Student: How does the starting nanobody sit on its target, a MazG-like nucleotide pyrophosphohydrolase from Caudoviricetes?

The target: MNTNEHLLLDIENTANTLRNYLEEAERNAKRTLEAMSAGKYINTTGFGALGHQLPFDLAVTTERLAGLVKMAQLAGLTEEQIQTAYENGAIGMSARFERDRRAAEEA

The starting nanobody: QVQLVESGGGLVQAGGSLRLSCAASGFIFILYNMYWYRQAPGKEREWVAAINSGGDYTEYADSVKGRFTISRDNAKNTVYLQMNSLKPEDTAVYYCYVYISGSYWGQGTQVTVSA

Predicted structure:
């Protein structure tokens, strides 16, 4: 696998990691809003192992993704190729399969 | 230009096995999910199997689960369909498919399973 293919796979994997952190952040916010609505103490102990580290992990993963995108642009990869690698990681495998199968049936 | 070339089809007795290959070119293969479809005479083309770009996640039509295995070799730009325990109902033209900014189909390879 050449350097450009490694960059694209790194973008995909980093986008998937970022998606996972964003989903955890959404779950934590939802639990917080539910506790506030019930008039309960907000306890973050039940958040995932990364609960108090999550803002740092989001920032680091975002910066890594930005750096990989920049390297891919400098390597001459197209915007379409970079966007496709990002989408492969960010939108989930089942959703992408469904989209492509729908296109095949419509063709 | 995008090209998909299937091979490995043929005539086989029920219970037998075949391995189909699809050689891909003209696009960055590792970015794209790959699919197998088939079309029996007088029927609509139907999805058979899917494999994601990384090769680590697969899905199958219920009619082929446990008998067919999709795989890919990203170093060779090739996707495979291992077909085991073949039945006469599996008789069809098998197509390789990719979606990039539009749909691309191979020309197909004939699989015929005799009773």
């Amino acid at each position: 696998m050449n350097t450009n293919e490694h960059l694209l796979l790194d973008i995909e994997n980093t986008a998937n990691t970022l998606r996972n952190y964003l989903e955890e952040a959404e779950r934590n916010a939802k639990r917080t809003l539910e506790a506030m609505s019930a008039g309960k103490y907000i306890n973050t102990t039940g958040f995932g192992a990364l609960g108090h580290q999550l803002p740092f992990d989001l920032a680091v993963t975002t910066e890594r993704l930005a750096g990989l995108v920049k390297m891919a642009q400098l390597a001459g990869l197209t915007e379409e190729q970079i966007q496709t690698a990002y989408e492969n990681g960010a939108i989930g495998m089942s959703a992408r399969f469904e989209r492509d199968r729908r296109a095949a049936e419509e063709a | 230009q995008v090209q998909l070339v299937e091979s490995g089809g043929g005539l086989v007795q029920a219970g037998g096995s075949l391995r189909l290959s699809c050689a891909a070119s003209g696009f960055i293969f590792i970015l794209y999910n790959m699919y197998w479809y088939r079309q029996a005479p007088g029927k609509e083309r139907e999805w058979v199997a899917a494999i994601n770009s990384g090769g680590d996640y697969t899905e199958y039509a219920d009619s082929v689960k446990g008998r067919f295995t999709i795989s890919r070799d990203n170093a060779k730009n090739t996707v495979y369909l291992q077909m085991n325990s073949l039945k006469p109902e599996d008789t069809a033209v098998y197509y390789c498919y990719v979606y990039i900014s539009g749909s691309y189909w191979g020309q197909g390879t004939q699989v015929t399973v005799s009773a």

Tutor: The structures are predicted, and every binding outcome is computed from them, not measured. Numbering runs sequentially along each chain, not by an antibody scheme.

The site is mostly helical. In the binder's CDR1, Leu31 rests against target Leu8, Gln81, Thr84 and Ala85. Binder Asn33, Tyr35 and several CDR2 residues surround target Phe97, while CDR3 and the framework cover the stretch from target Asp100 to Ala104. Each round makes replacements in the best binder so far, the reference.

Student: The first round makes N52S and Y57S in CDR2, where both old residues lie against target Met93 and Phe97. Does that leave binding unchanged?

Tutor: No, predicted binding goes up, and this becomes the reference. Ser52 keeps both contacts, while Ser57 only grazes them. Smaller side chains may let the loop settle more comfortably, though neither replacement can be credited alone.

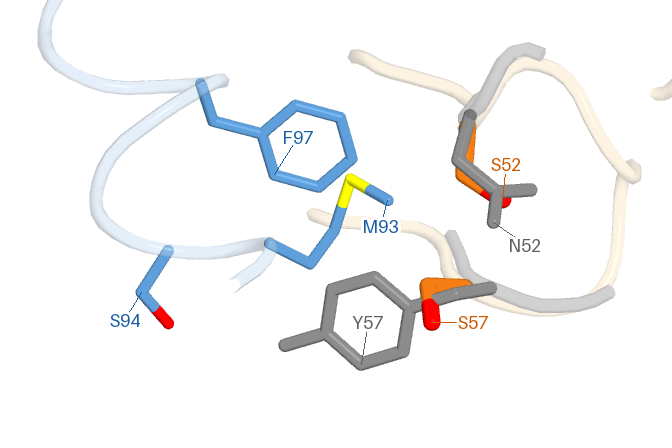
N52S and Y57S beside target Met93, Ser94 and Phe97, with old side chains gray, new ones orange and target residues blue. These views use one predicted model apiece and draw its polar contacts as dashes; a bond that most other predictions lack is treated as absent in the text.

Student: Binder Gly54 in CDR2 has no lasting target contact. Is G54F a help, a hindrance or neither?

Tutor: A hindrance, by prediction. The ring reaches target Leu9 and Glu12, but binder Tyr32 loses the hydrogen bond it makes to target Glu80 in the reference. The added packing may not pay for a shift elsewhere.

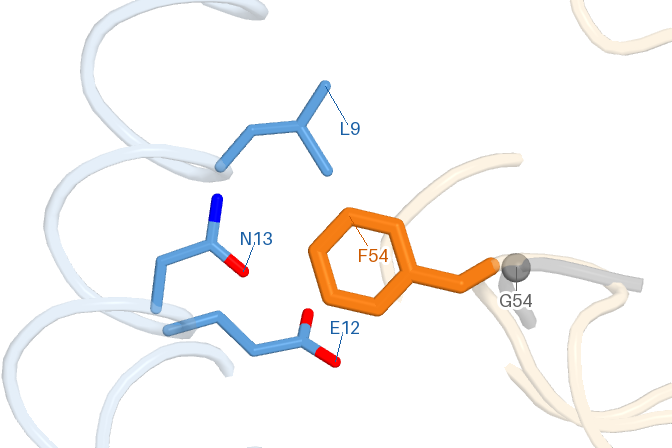
G54F with target Leu9, Glu12 and Asn13.

Student: In CDR1, Ile28 touches target Leu8, and Asn33 touches target Phe97. What's the verdict on I28Y with N33D?

Tutor: Unfavourable, with weaker predicted binding. Tyr28 contacts target Glu5 and Leu8. Asp33 forms a salt bridge with target Arg96 but sits near target Asp100, so repulsion may offset the attraction. Binder Tyr32 again loses its hydrogen bond.

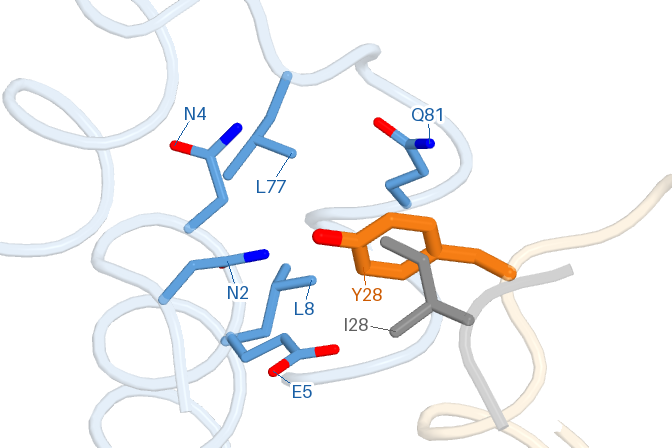
I28Y with target Asn2, Asn4, Glu5, Leu8, Leu77 and Gln81.

Student: Binder Tyr32 contacts target Glu80 and Thr84, and Tyr35 lies against target Phe97 and hydrogen-bonds to Asp100. Binder Glu59 pairs with target Arg101, and Ile100 brushes target Glu80. If the reference acquires Y32G, Y35A, E59D and I100S, which way does binding move?

Tutor: Sharply downward, the prediction says, with no reliable placement of the binder. Removing two contacting rings and shortening a salt-bridging side chain probably takes away too much support, but the blame can't be divided.

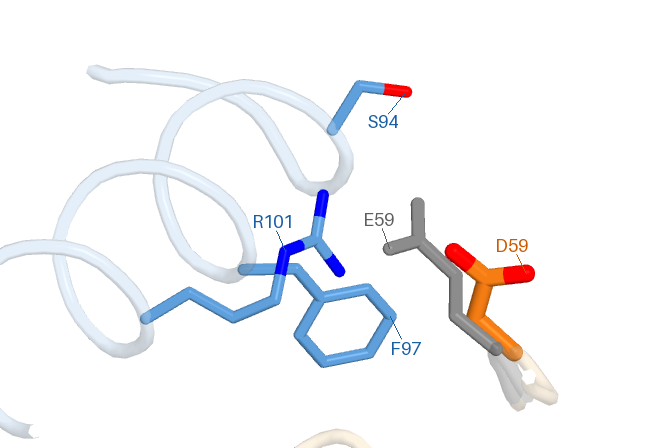
E59D with target Ser94, Phe97 and Arg101.

Student: Ala50 in CDR2 sits against target Phe97. Does A50T leave binding unchanged?

Tutor: No, modelled binding goes down. Thr50 still touches Phe97, but binder Tyr35 no longer does, and binder Leu31 and Tyr32 each lose a contact. New hydrogen bonds elsewhere don't compensate. The branched side chain may crowd a space that suits a methyl group.

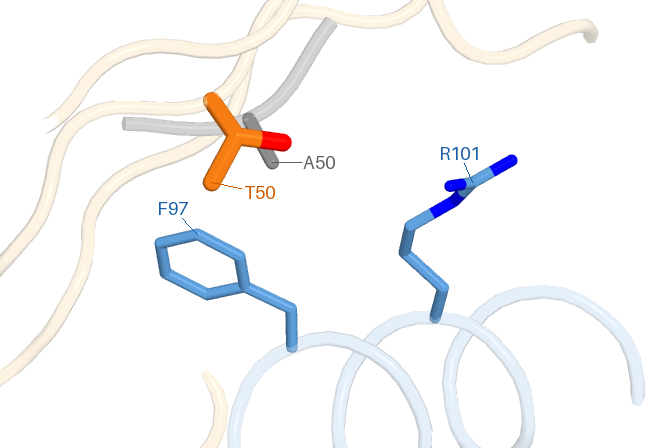
A50T with target Phe97 and Arg101.

Student: Binder Tyr32 hydrogen-bonds to target Glu80 and leans on Thr84. Would Y32T help, hinder or do neither?

Tutor: It is predicted to hinder. Thr32 holds no steady target contact, and binder Leu31 slips off target Gln81. Threonine keeps a hydroxyl but probably lacks the reach of the ring.

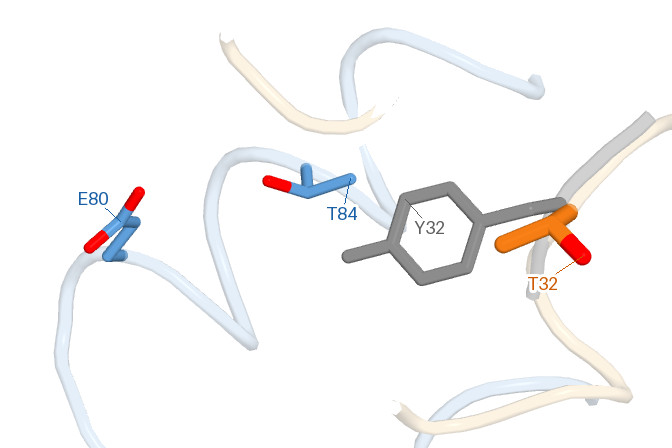
Y32T with target Glu80 and Thr84.

Student: Ile100 in CDR3 only skims target Glu80. What's the verdict on I100D?

Tutor: Unfavourable, as computed binding weakens. The new aspartate finds no stable partner, and binder Tyr32 loses its bond to Glu80. Placing a negative charge near that glutamate is a plausible cause.

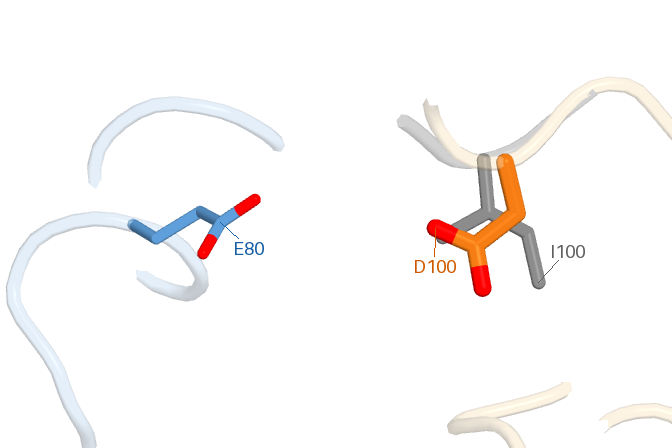
I100D with target Glu80.

Student: Binder Ile28 touches target Leu8, Asn33 touches target Phe97, and Gly54 has no regular partner. Tyr99 in CDR3 rests on target Asp100 and Ala103. With I28Y, N33D, G54F and Y99F together, where would binding go?

Tutor: Upward, in the prediction, and all four enter the reference. Tyr28 lies against target Leu8 and Gln81, and Asp33 pairs with target Arg96. Phe54 now spreads across target Met1, Leu8, Leu9 and Glu12, while Phe99 keeps the tyrosine's contacts. Binder Tyr97 gains a hydrogen bond to the backbone of target Asp100.

Three of these replacements lost in earlier rounds, so they may work only together, or Y99F may tip the balance; it is never tested alone. The bond from binder Tyr32 to target Glu80 disappears here too, so it seems dispensable.

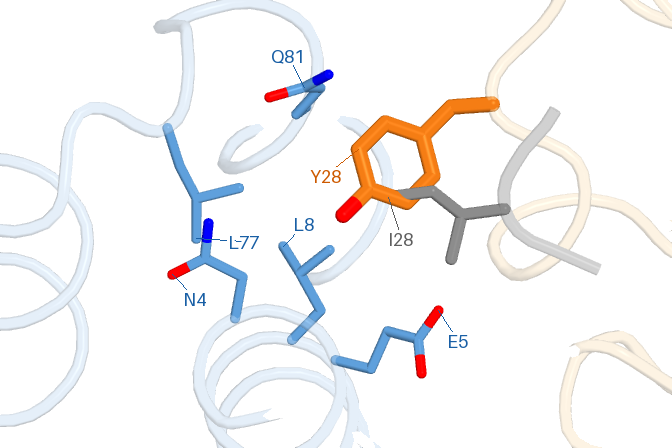
I28Y with target Asn4, Glu5, Leu8, Leu77 and Gln81.

Student: Binder Tyr35 contacts target Phe97 and hydrogen-bonds to Asp100. Does Y35P leave binding unchanged?

Tutor: No, predicted binding falls steeply, and the binder has no convincing position on the target. Proline offers neither the aromatic ring nor the hydroxyl, and it may also distort the strand.

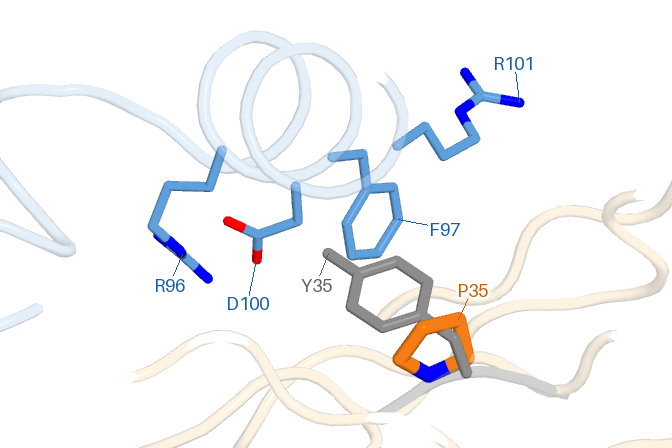
Y35P overlaid on the reference's pose, with target Arg96, Phe97, Asp100 and Arg101.

Student: Asp56 in CDR2 makes no persistent contact with the target. Is D56S a help, a hindrance or neither?

Tutor: A predicted help, and it is carried forward. Ser56 makes no steady contact either, but nearby binder Ser53 gains a hydrogen bond to target Arg96. The effect looks indirect: perhaps losing the charge lets the loop sit differently.

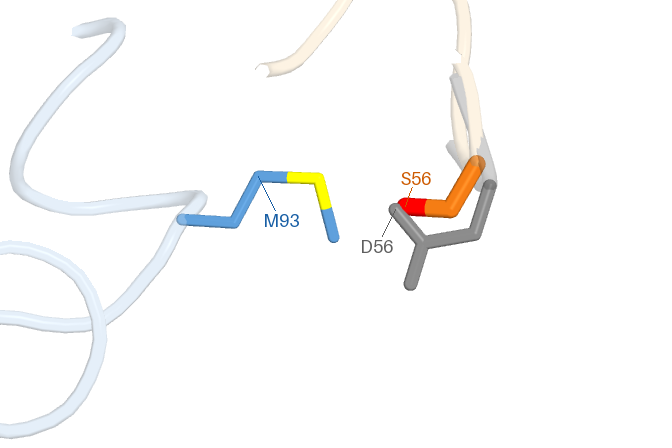
D56S with target Met93.

Student: Binder Tyr28 touches target Leu8 and Gln81, and Tyr35 holds target Phe97 and Asp100. Binder Ser53 hydrogen-bonds to target Glu12 and Arg96, and Tyr97 to the backbone of target Asp100 and Ala104. What's the verdict on Y28N, Y35F, S53T and Y97G?

Tutor: Very unfavourable, with much weaker predicted binding and no dependable pose. Two rings go, along with the hydroxyl at binder position 35, which probably undermines several parts of the interface. This round can't show what that hydroxyl is worth alone.

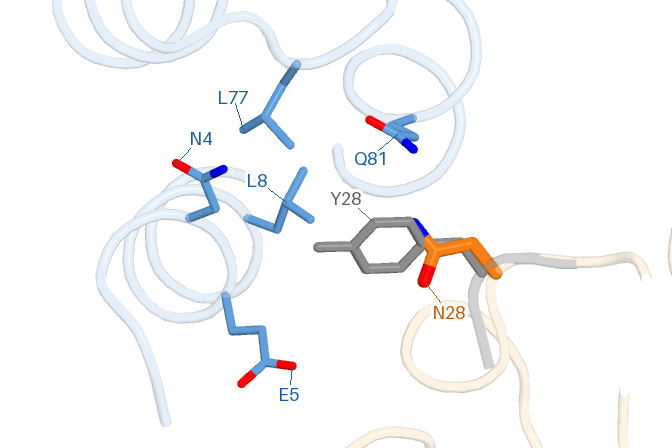
Y28N overlaid on the reference's pose, with target Asn4, Glu5, Leu8, Leu77 and Gln81.

Student: In CDR2, Ile51 just grazes target Phe97, and Ser52 nestles against target Met93 and Phe97. If the reference takes I51L and S52V, which way does binding move?

Tutor: Downward, the modelling suggests. Val52 keeps the same partners, Leu51 has none, and binder Ser103 gains a hydrogen bond to the backbone of target Ala103. These contacts don't explain the decline.

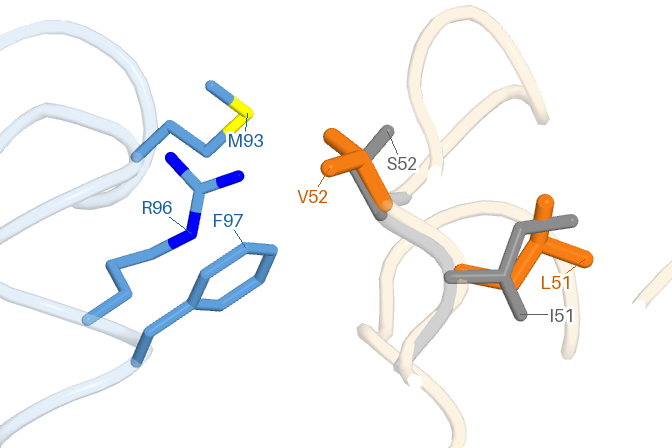
S52V and I51L with target Met93, Arg96 and Phe97.

Student: Binder Leu31 fits among target Leu8, Gln81, Thr84 and Ala85, and has a backbone hydrogen bond with target Asn88. Does L31F leave binding unchanged?

Tutor: No, it is expected to drop a long way. Phe31 keeps the hydrogen bond and most neighbours but loses target Ala85, and binder Tyr28 comes off target Leu8. Both side chains are hydrophobic, so shape is the likely problem: the broad ring may not seat where leucine does.

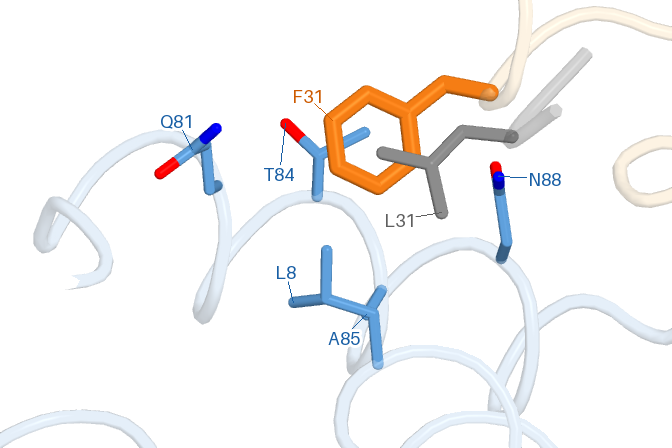
L31F with target Leu8, Gln81, Thr84, Ala85 and Asn88.

Student: Binder Ser52 and Ser57 touch target Met93, and Ser52 also meets Phe97. Binder Ser53 bonds to target Glu12 and Arg96, and Tyr97 to the backbone of target Asp100 and Ala104. Do S52T, S53R, S57G and Y97Q help, hinder or neither?

Tutor: They hinder greatly, by prediction. Thr52 keeps its contacts and Arg53 forms a salt bridge with target Glu12, but binder Phe54 loses target Met1, Leu8 and Glu12. Gly57 hardly meets the target, and Gln97 lacks the tyrosine's hydrogen bonds. The arginine may displace the neighbouring ring, though any of the four could contribute.

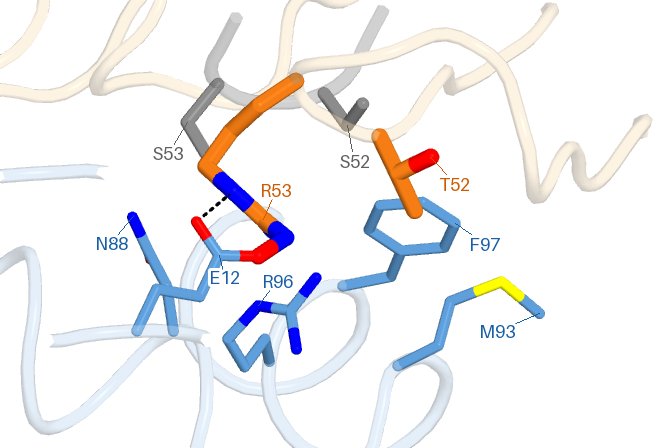
S53R and S52T with target Glu12, Asn88, Met93, Arg96 and Phe97.

Student: Binder Tyr28 rests on target Leu8 and Gln81, and Ser57 on target Met93. What's the verdict on Y28W with S57M?

Tutor: Unfavourable, with lower computed binding. Trp28 leaves Leu8 and lies against target Glu80 and Gln81, while Met57 extends to target Ser94 and Phe97. Giving up the hydrophobic leucine contact could be the cost, as could renewed bulk at binder position 57.

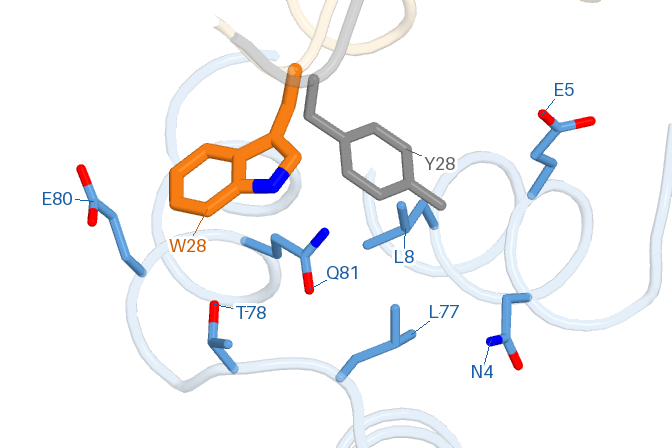
Y28W with target Asn4, Glu5, Leu8, Leu77, Thr78, Glu80 and Gln81.

Student: Suppose the reference acquires Y35V, where the tyrosine lies on target Phe97 and bonds to Asp100. Which way would binding go?

Tutor: Far downward, as predicted, with no trustworthy binding pose. Valine suits a strand yet fails as proline does, which suggests that the missing tyrosine side chain is what matters.

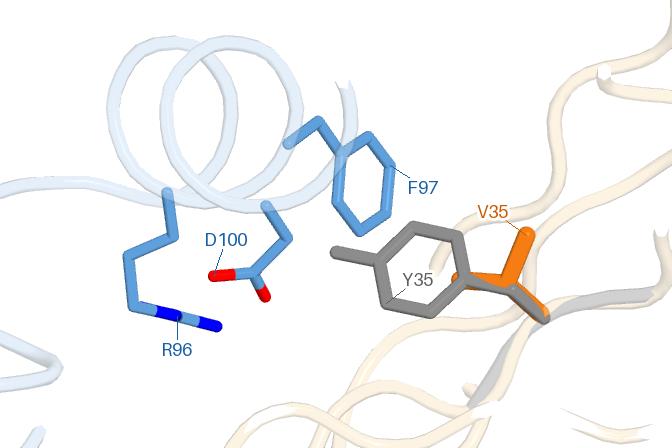
Y35V overlaid on the reference's pose, with target Arg96, Phe97 and Asp100.

Student: Which design comes out best overall?

Tutor: The one carrying I28Y, N33D, N52S, G54F, D56S, Y57S and Y99F. Its predicted binding is far better than the starting design's, and its interface is modelled with confidence.

Its sequence: QVQLVESGGGLVQAGGSLRLSCAASGFYFILYDMYWYRQAPGKEREWVAAISSFGSSTEYADSVKGRFTISRDNAKNTVYLQMNSLKPEDTAVYYCYVFISGSYWGQGTQVTVSA

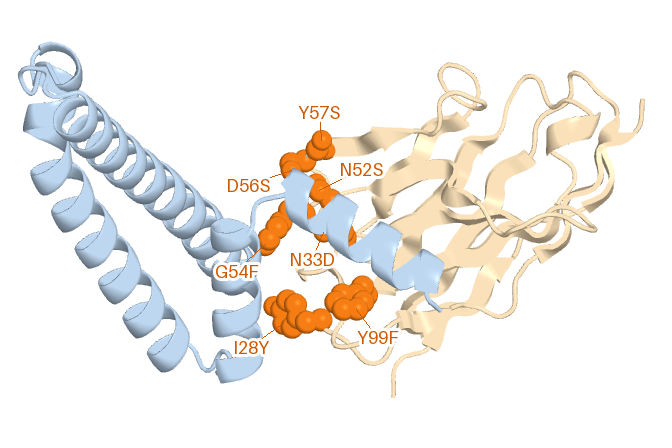
The whole final complex, with the target pale blue, the binder pale orange and side chains that differ from the start as orange spheres.

Student: So what does this target want from a binder?

Tutor: The predictions favor two anchors: binder Leu31, fitted among target Leu8, Gln81, Thr84 and Ala85, and binder Tyr35, engaging target Phe97 and Asp100. They also favor keeping Tyr32 against target Thr84 and, on less direct evidence, Tyr97 bonded to the target's backbone.

Near target Met93 and Phe97 they favor small binder side chains: alanine at 50 and serines at 52 and 57. A serine at 56 does better than aspartate, and Ser53 links target Glu12 and Arg96. The binder's Tyr28 and Phe54 around target Leu8, Asp33 beside target Arg96, and Phe99 on target Ala103 are supported only as a set.

The predictions argue against replacing Tyr35, putting a ring at binder position 31, crowding position 50, or adding an acid at position 100 near target Glu80. They also warn against trusting a new contact or salt bridge without checking what its neighbours lose.